# Editing an antibody against a bacterial ankyrin repeat protein

The target is a bacterial ankyrin repeat domain-containing protein: MSGGKDINEALMDAAADCNVEEVKRCLEQGADPNYFHPVGDNHMQPTTPLRLLMFRLSDSLLEDHHFPKLAEIAKLLLKYGADPKPALEIAEHRYGKYDPHAKGPFMDVWHIIANATEEQ

The starting antibody Fv, numbered sequentially along each chain: VH: QVQLQQPGTDLVKPGASVKLSCKASGYNFTNLNIHWVKQRPGQGLEWIGNIFNAIDTINQNEKFKNKATLTVDKSSSTAYMHLSSLTSEDSAVYYCAIEGEFYLYWGQGTTLTVSS VL: DIVMTQSQKFMSTSVGDRVSVTCKASQNIESNVAWYQQKPGQSPKALIYSASSRYSGVPDRFTGSGSGTDFTLTISDVQSEDLTEYFCEQNLALPFTFGGGTKLEIK

Here is the predicted structure of the unmutated complex.
Amino acid sequence: MSGGKDINEALMDAAADCNVEEVKRCLEQGADPNYFHPVGDNHMQPTTPLRLLMFRLSDSLLEDHHFPKLAEIAKLLLKYGADPKPALEIAEHRYGKYDPHAKGPFMDVWHIIANATEEQ
Amino acid sequence: QVQLQQPGTDLVKPGASVKLSCKASGYNFTNLNIHWVKQRPGQGLEWIGNIFNAIDTINQNEKFKNKATLTVDKSSSTAYMHLSSLTSEDSAVYYCAIEGEFYLYWGQGTTLTVSS
Amino acid sequence: DIVMTQSQKFMSTSVGDRVSVTCKASQNIESNVAWYQQKPGQSPKALIYSASSRYSGVPDRFTGSGSGTDFTLTISDVQSEDLTEYFCEQNLALPFTFGGGTKLEIK
């Protein structure tokens, strides 16, 4: 019987909501930054927190204030050990080839994630 | 309120070219991700390509590589699709659509008729 | 390209019935499916995203299910306004691709 929200599910919801403070809280409490949300439980797309961020970037209704929050969430997830590679694969599938010279708030988030692979 | 405005109809001769427009209003054009989709009766829906302003990127379905050219005028918040060398196969409804979180929000479409 | 197949082009049903429209992907697309309703002379309108999530304002009688390759749109208590066409879409990867459509008709 589930009585409350799992910390990994809370992390996923916080990331989807661009809630930086809640993401930080979940990670500090041991949420898995590579948690793969299972299919069929809440009808949520099967994905990881960092992949979810890449999907969020496609939303044409995002406002300017969302991008710094998404960038901060990406940094937090990476700091706690999120694997950037699955997110970069989704980005290529959805947005085309990565351009390391491209600029803008969207690209700030993509650069954060892409640069994590270069440091490995 | 966010709206996509497309002209309702266009009638053109075979061999000509046409430039279809899609004006986005009530929307942050900087993060515009506009898709174009072709619909012919009995042929279903075909994705033509998209313009993703946030990264100045255009992606096109290979099927339409030599048929359609996608452009954007940021100053007027208008996306364009240029169709060249028109044939009867190009008679269709052409939709622009913006990408929401995990779905498309569609314009009303432009009905293009290519007739001799 | 990922092929989306709606094997039934037409389905007969009656007001008040329960009907299921199916969609099959040529490869695993996880839950990256949207369902659209299209009435004659109108543009497609979103019903379901992420395989099972209802778009805002969509009646509870519309439910989506499935993952991987097999997806279903179910309409319970069919209403007369539901007798129109339905498309699935995969949005995992470009090019986005669509099923051929299923028209619901009066039995």

All structures and effects on binding here are computed predictions, not measurements.

## The first heavy loop and the third light loop

What happens with heavy N31D and L32A together? Heavy Asn31 hydrogen-bonds to the backbone of target Asp59 and rests against target Phe67, while heavy Leu32 grazes target Ser60. The variant is predicted to bind far more weakly. It cannot be placed reliably on the target, so no contacts explain the loss, and neither edit can be singled out.

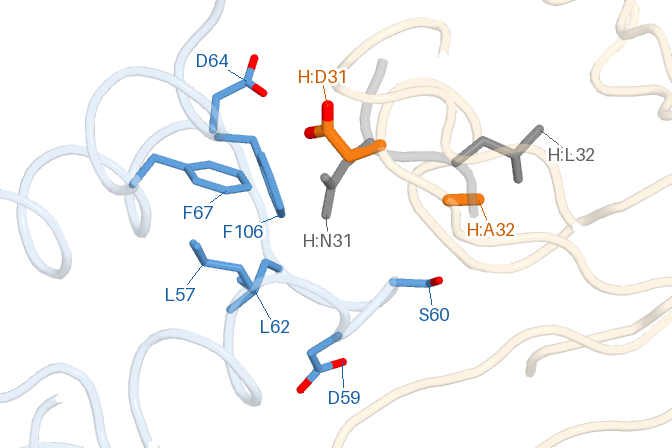
Heavy N31D and L32A near target Asp59, Ser60 and Phe67, with old side chains gray, new ones orange and target residues blue. Only one of the repeated predictions is pictured each time, with dashes for its possible hydrogen bonds; the text goes by what most predictions agree on, which may be fewer bonds.

Light Phe96 lies against target Arg94, so what does adding a hydroxyl with F96Y do? The edit is predicted to be neutral. The tyrosine only brushes the arginine, while heavy Glu101 gains a backbone hydrogen bond to it, perhaps an even trade. The starting sequence remains the best design so far.

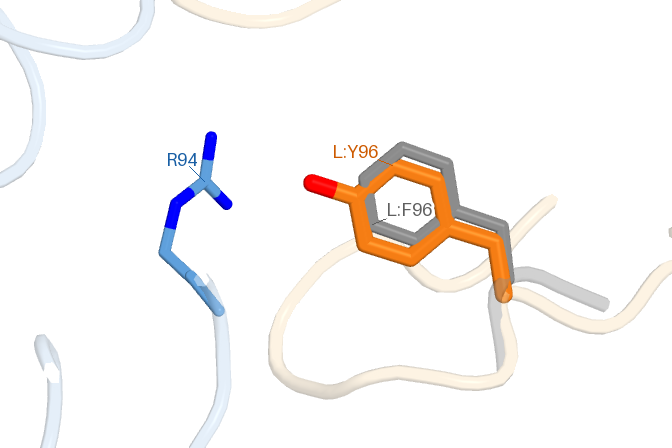
Light F96Y beside target Arg94.

## Around target Arg56 and Asp59

How do heavy A54L and E101Y fare together? Heavy Ala54 touches target Phe106, and heavy Glu101 forms a salt bridge with target Arg56 while sitting near the like charge of Asp59. Predicted affinity holds steady. The leucine contacts target Phe67 and Phe106, and the tyrosine lies against Arg56 and Asp59. Heavy Asn28 and Asn31 lose their original contacts, though the latter finds the backbone of target Leu62, so gains and losses may cancel.

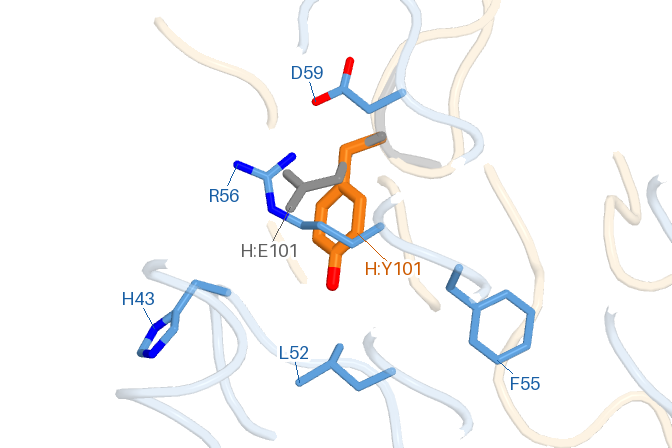
Heavy E101Y among target Phe55, Arg56 and Asp59.

What if heavy E101Q simply removes that charge near target Arg56 and Asp59? Predicted binding is about the same. The glutamine makes only glancing contact with target Leu52, Arg56 and Asp59. Giving up an attraction and a repulsion together probably leaves little net change.

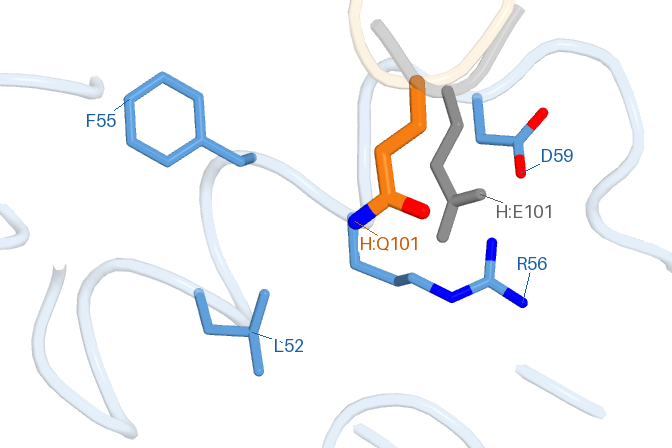
Heavy E101Q with target Leu52, Arg56 and Asp59.

## The surface from target Gln45 to Arg94

Light Ser50 touches target Gln45; does a larger, nonpolar side chain, through S50L, make a difference? There is no clear predicted gain or loss. The leucine spreads across target His43, Met44 and Gln45, but covering this partly polar stretch seems to be worth little.

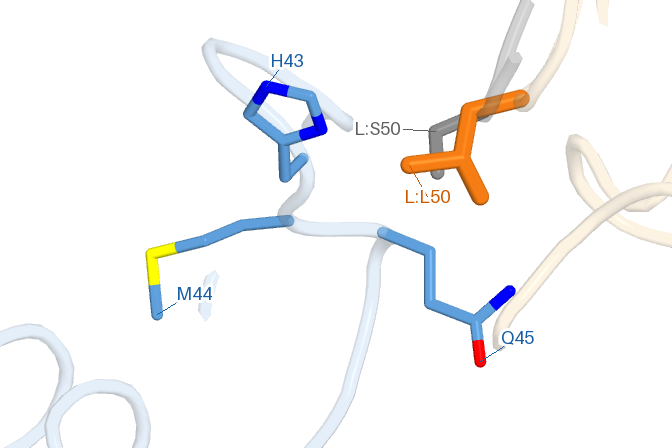
Light S50L alongside target His43, Met44 and Gln45.

What follows when heavy F102S removes the ring that meets target Gln45 and Phe55? Predicted affinity falls. The serine makes no lasting contact with the target, and heavy Asn31 loses its hydrogen bond to the target's Asp59 backbone. Light Asn32 now touches target Phe55, but is probably a poor substitute for an aromatic partner.

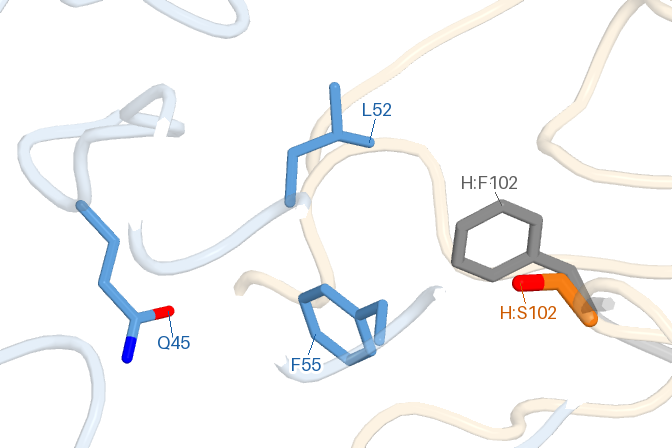
Heavy F102S near target Gln45, Leu52 and Phe55.

How about light L92F with F96W? Light Leu92 skims target Ile90, His93 and Arg94, and light Phe96 leans on that arginine. The pair is predicted to be neutral. The new phenylalanine settles against target His93 and the tryptophan keeps the Arg94 contact, suggesting that this surface tolerates extra bulk without rewarding it.

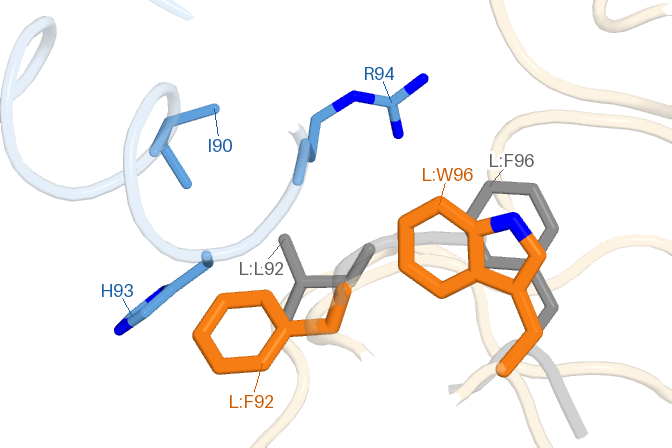
Light L92F and F96W with target Ile90, His93 and Arg94.

Light Asn32 hydrogen-bonds to target Gln45, so what comes of exchanging its amide for a ring with N32F? The variant is predicted to bind more tightly and becomes the best design so far. The phenylalanine sits against target Gln45, Phe55 and Ile90, while light Ser50 takes over hydrogen bonding to the glutamine. Heavy Phe102 also reaches target Arg94, and heavy Asn59 bonds to the backbone of target Tyr95. The likely benefit is burial of a hydrophobic patch without leaving its polar neighbor unpartnered.

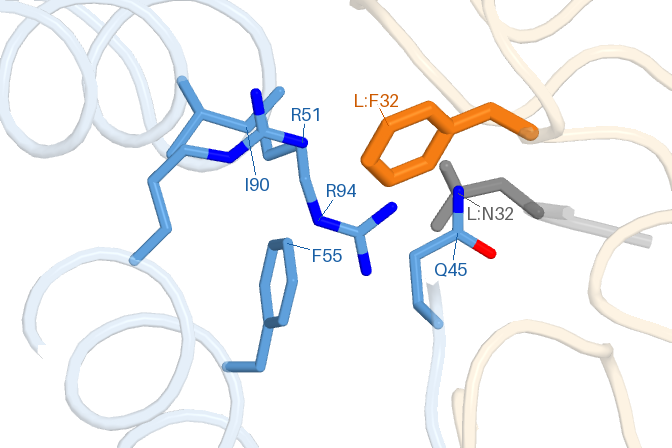
Light N32F among target Gln45, Phe55 and Ile90.

## The second heavy loop and target Phe106

With light N32F carried forward, what does heavy I55F do where the isoleucine touches target Phe106 and Met107? Predicted affinity hardly moves. The ring contacts the same residues, which suggests that isoleucine already supplies enough hydrophobic surface here.

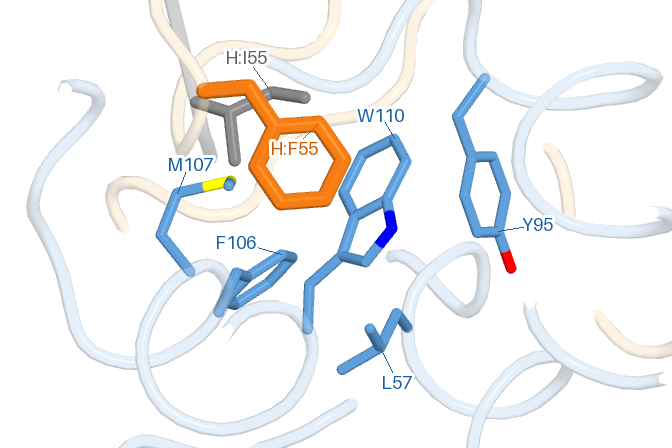
Heavy I55F near target Phe106, Met107 and Trp110.

And heavy Y27H with F52Y? Heavy Tyr27 rests on target Ser60, and heavy Phe52 on target Ser58, Tyr95 and Phe106. This variant is predicted to bind about as tightly as the best design so far. The histidine hydrogen-bonds to the target backbone from Ser60 to Leu62, and the new tyrosine to the backbone of Arg94, keeping only Tyr95 of its former partners. Hydrogen bonds must repay the cost of displacing water, which, along with the lost packing, may explain the draw.

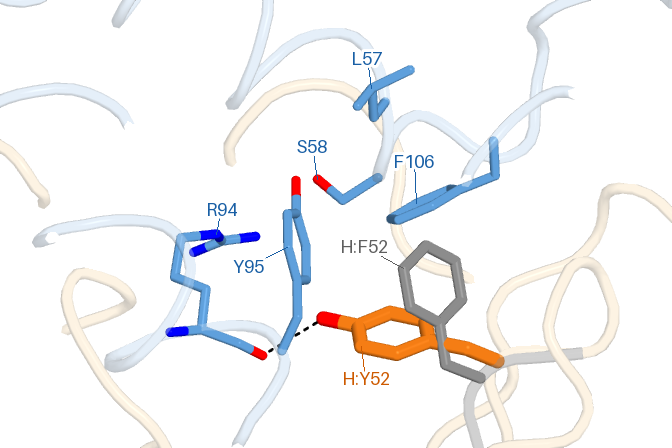
Heavy F52Y with target Ser58, Arg94, Tyr95 and Phe106.

## The second and third light loops

Does light S53G matter, given that the serine has no consistent contact with the target? The edit is predicted to be neutral. Glycine makes no stable contact either, so this position appears to lie outside the working interface.

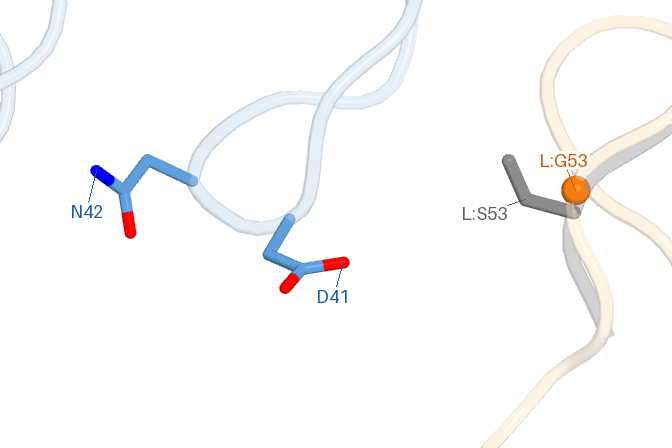
Light S53G with target Asp41 and Asn42.

In the best design so far, light Leu92 sits against target Ile90; what does L92T change? The modelled interface deteriorates. Threonine only grazes target Ile90, His93 and Arg94, and other contacts go too, including that between heavy Phe102 and target Arg94. Since phenylalanine was tolerated here in a paired edit, the position probably needs a reasonably large nonpolar side chain.

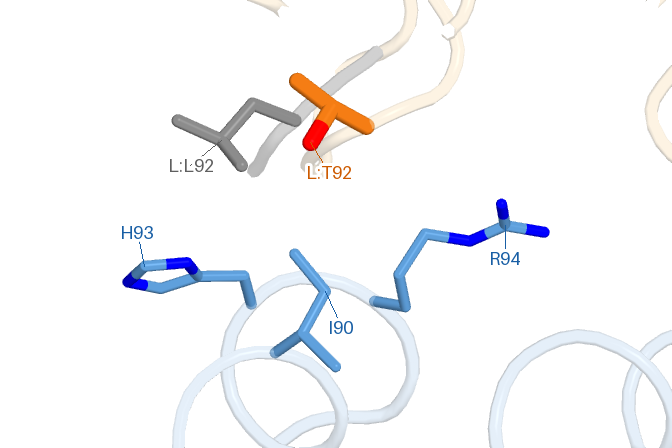
Light L92T beside target Ile90, His93 and Arg94.

## Around target Tyr95 and Gly96

What is the effect of heavy L32F with T57E? Both original residues make only faint contact, heavy Leu32 with target Ser60 and heavy Thr57 with target Tyr95. The result is a predicted loss. The replacements remain just as marginal, though the glutamate also brushes target Gly96. Heavy Asn59 loses its bond to the target's Tyr95 backbone and heavy Phe102 parts from target Arg94. Those changes may account for the loss, but either edit could be responsible.

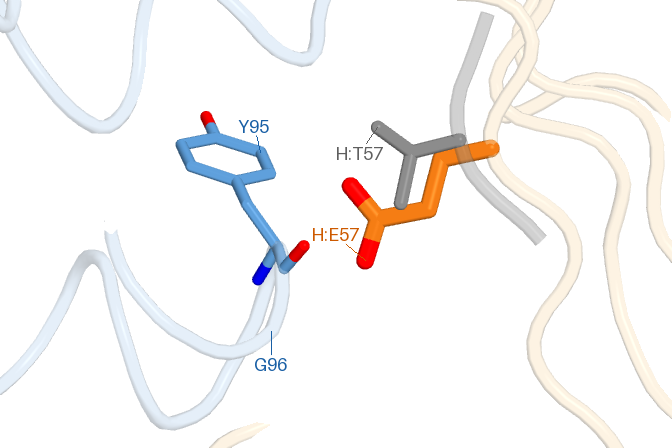
Heavy T57E next to target Tyr95 and Gly96.

What if heavy Thr57, just within reach of target Tyr95, is edited alone with T57K? Predicted affinity rises, and the edit joins light N32F in the best design so far. The lysine lies along target Tyr95 and Gly96 and hydrogen-bonds to the backbone of Lys97. Reach is a plausible reason: lysine offers a long nonpolar stem and a hydrogen-bond donor at its tip, whereas threonine is short and charged glutamate cannot donate.

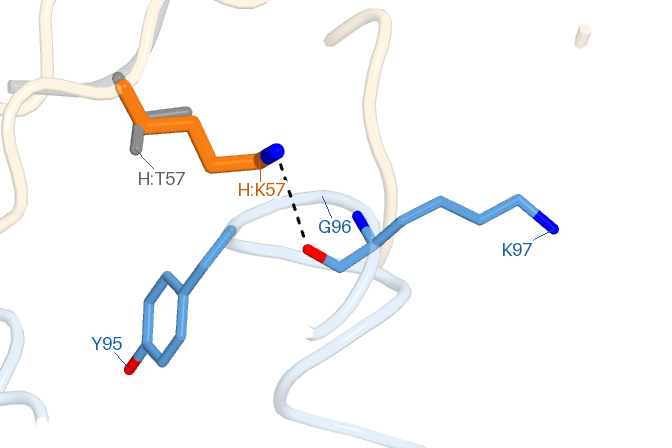
Heavy T57K alongside target Tyr95, Gly96 and Lys97.

## The first light loop and the third heavy loop

Light Phe32 contacts target Gln45, Phe55 and Ile90, so how does the larger ring of F32W compare? It is predicted to be deleterious. Tryptophan keeps target Gln45 and Phe55 but exchanges Ile90 for Arg94. Heavy Phe102 loses contact with that arginine, and heavy Lys57 loses its hydrogen bond. The indole may be too large to fit without disturbing its neighbors, and phenylalanine stays.

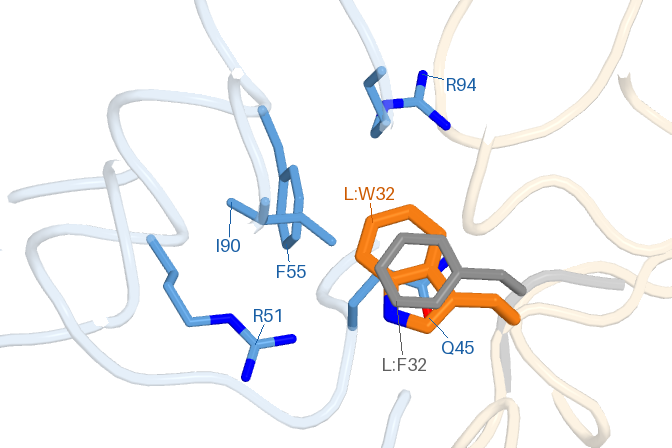
Light F32W among target Gln45, Phe55, Ile90 and Arg94.

What happens when heavy G100S accompanies E101Q? Heavy Gly100 lightly touches target Ser58 and Asp59, and heavy Glu101, by now without its salt bridge, still lies near that aspartate's negative charge. The modelled interface improves, and both edits enter the best design so far. The serine makes little contact, but the glutamine hydrogen-bonds to target Asp59 and pairs backbone to backbone with Ser58. Farther off, heavy Phe52 and Ile55 reach target Leu57, and heavy Ala54 forms a backbone bond with target Phe106. Replacing repulsion with hydrogen bonding probably helps, yet E101Q alone was neutral in the starting design, so the gain may depend on the serine or the edits kept since.

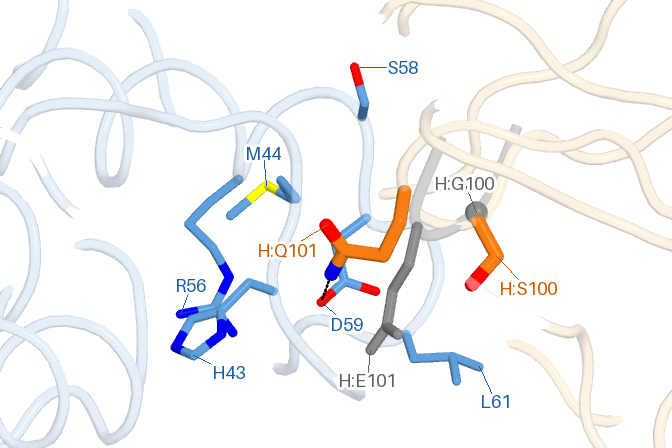
Heavy G100S and E101Q near target Arg56, Ser58, Asp59 and Leu61.

What do added hydroxyls bring in heavy F102Y with light F96Y? Heavy Phe102 meets target Gln45, Phe55 and Arg94, and light Phe96 just skims the arginine. The variant is predicted to bind more weakly. Heavy Tyr102 loses target Arg94, light Tyr96 stays marginal, and the second heavy loop gives up its new contacts with target Leu57 and Phe106. Light F96Y was neutral earlier, which casts suspicion on the heavy edit, although that comparison used a different background.

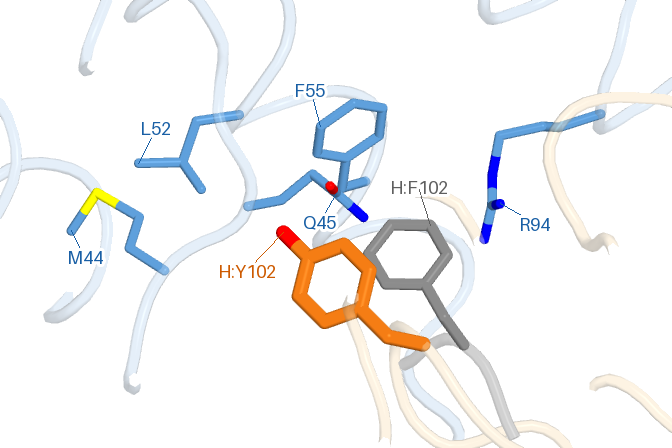
Heavy F102Y with target Gln45, Phe55 and Arg94.

## The whole interface

The best design overall carries light N32F and heavy T57K, G100S and E101Q. Its interface is modelled with confidence, and it is predicted to bind far more tightly than the starting antibody.

Its sequence: VH: QVQLQQPGTDLVKPGASVKLSCKASGYNFTNLNIHWVKQRPGQGLEWIGNIFNAIDKINQNEKFKNKATLTVDKSSSTAYMHLSSLTSEDSAVYYCAIESQFYLYWGQGTTLTVSS VL: DIVMTQSQKFMSTSVGDRVSVTCKASQNIESFVAWYQQKPGQSPKALIYSASSRYSGVPDRFTGSGSGTDFTLTISDVQSEDLTEYFCEQNLALPFTFGGGTKLEIK

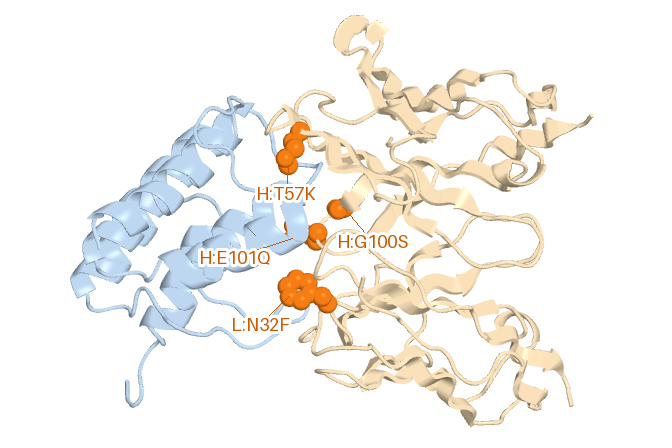
The final complex, with the target pale blue, the antibody pale orange and the side chains that differ from the start as orange spheres.

The predictions favor well-fitted hydrophobic cover for the target surface formed by Gln45, Phe55, Ile90 and Arg94: phenylalanine at light 32 and heavy 102, and a sizeable nonpolar residue such as leucine at light 92. Along the target's loops they favor hydrogen-bond donors, with a long lysine at heavy 57 beside target Gly96 and an uncharged glutamine at heavy 101, accompanied by heavy Ser100, facing target Asp59.

Heavy Phe52 and Ile55 cover another hydrophobic patch around target Leu57. Salt bridges from heavy Glu99 to target Arg94 and from light Glu30 to target Arg51 appear in both the starting and final models, though no variant tests them.

The predictions argue against small polar residues at heavy 102 or light 92, tryptophan at light 32, and tyrosines together at heavy 102 and light 96. Heavy Asn31 and Leu32 also deserve caution, since the paired edits involving them bring predicted losses. Extra bulk or additional hydrogen bonds elsewhere often leave predicted affinity unchanged.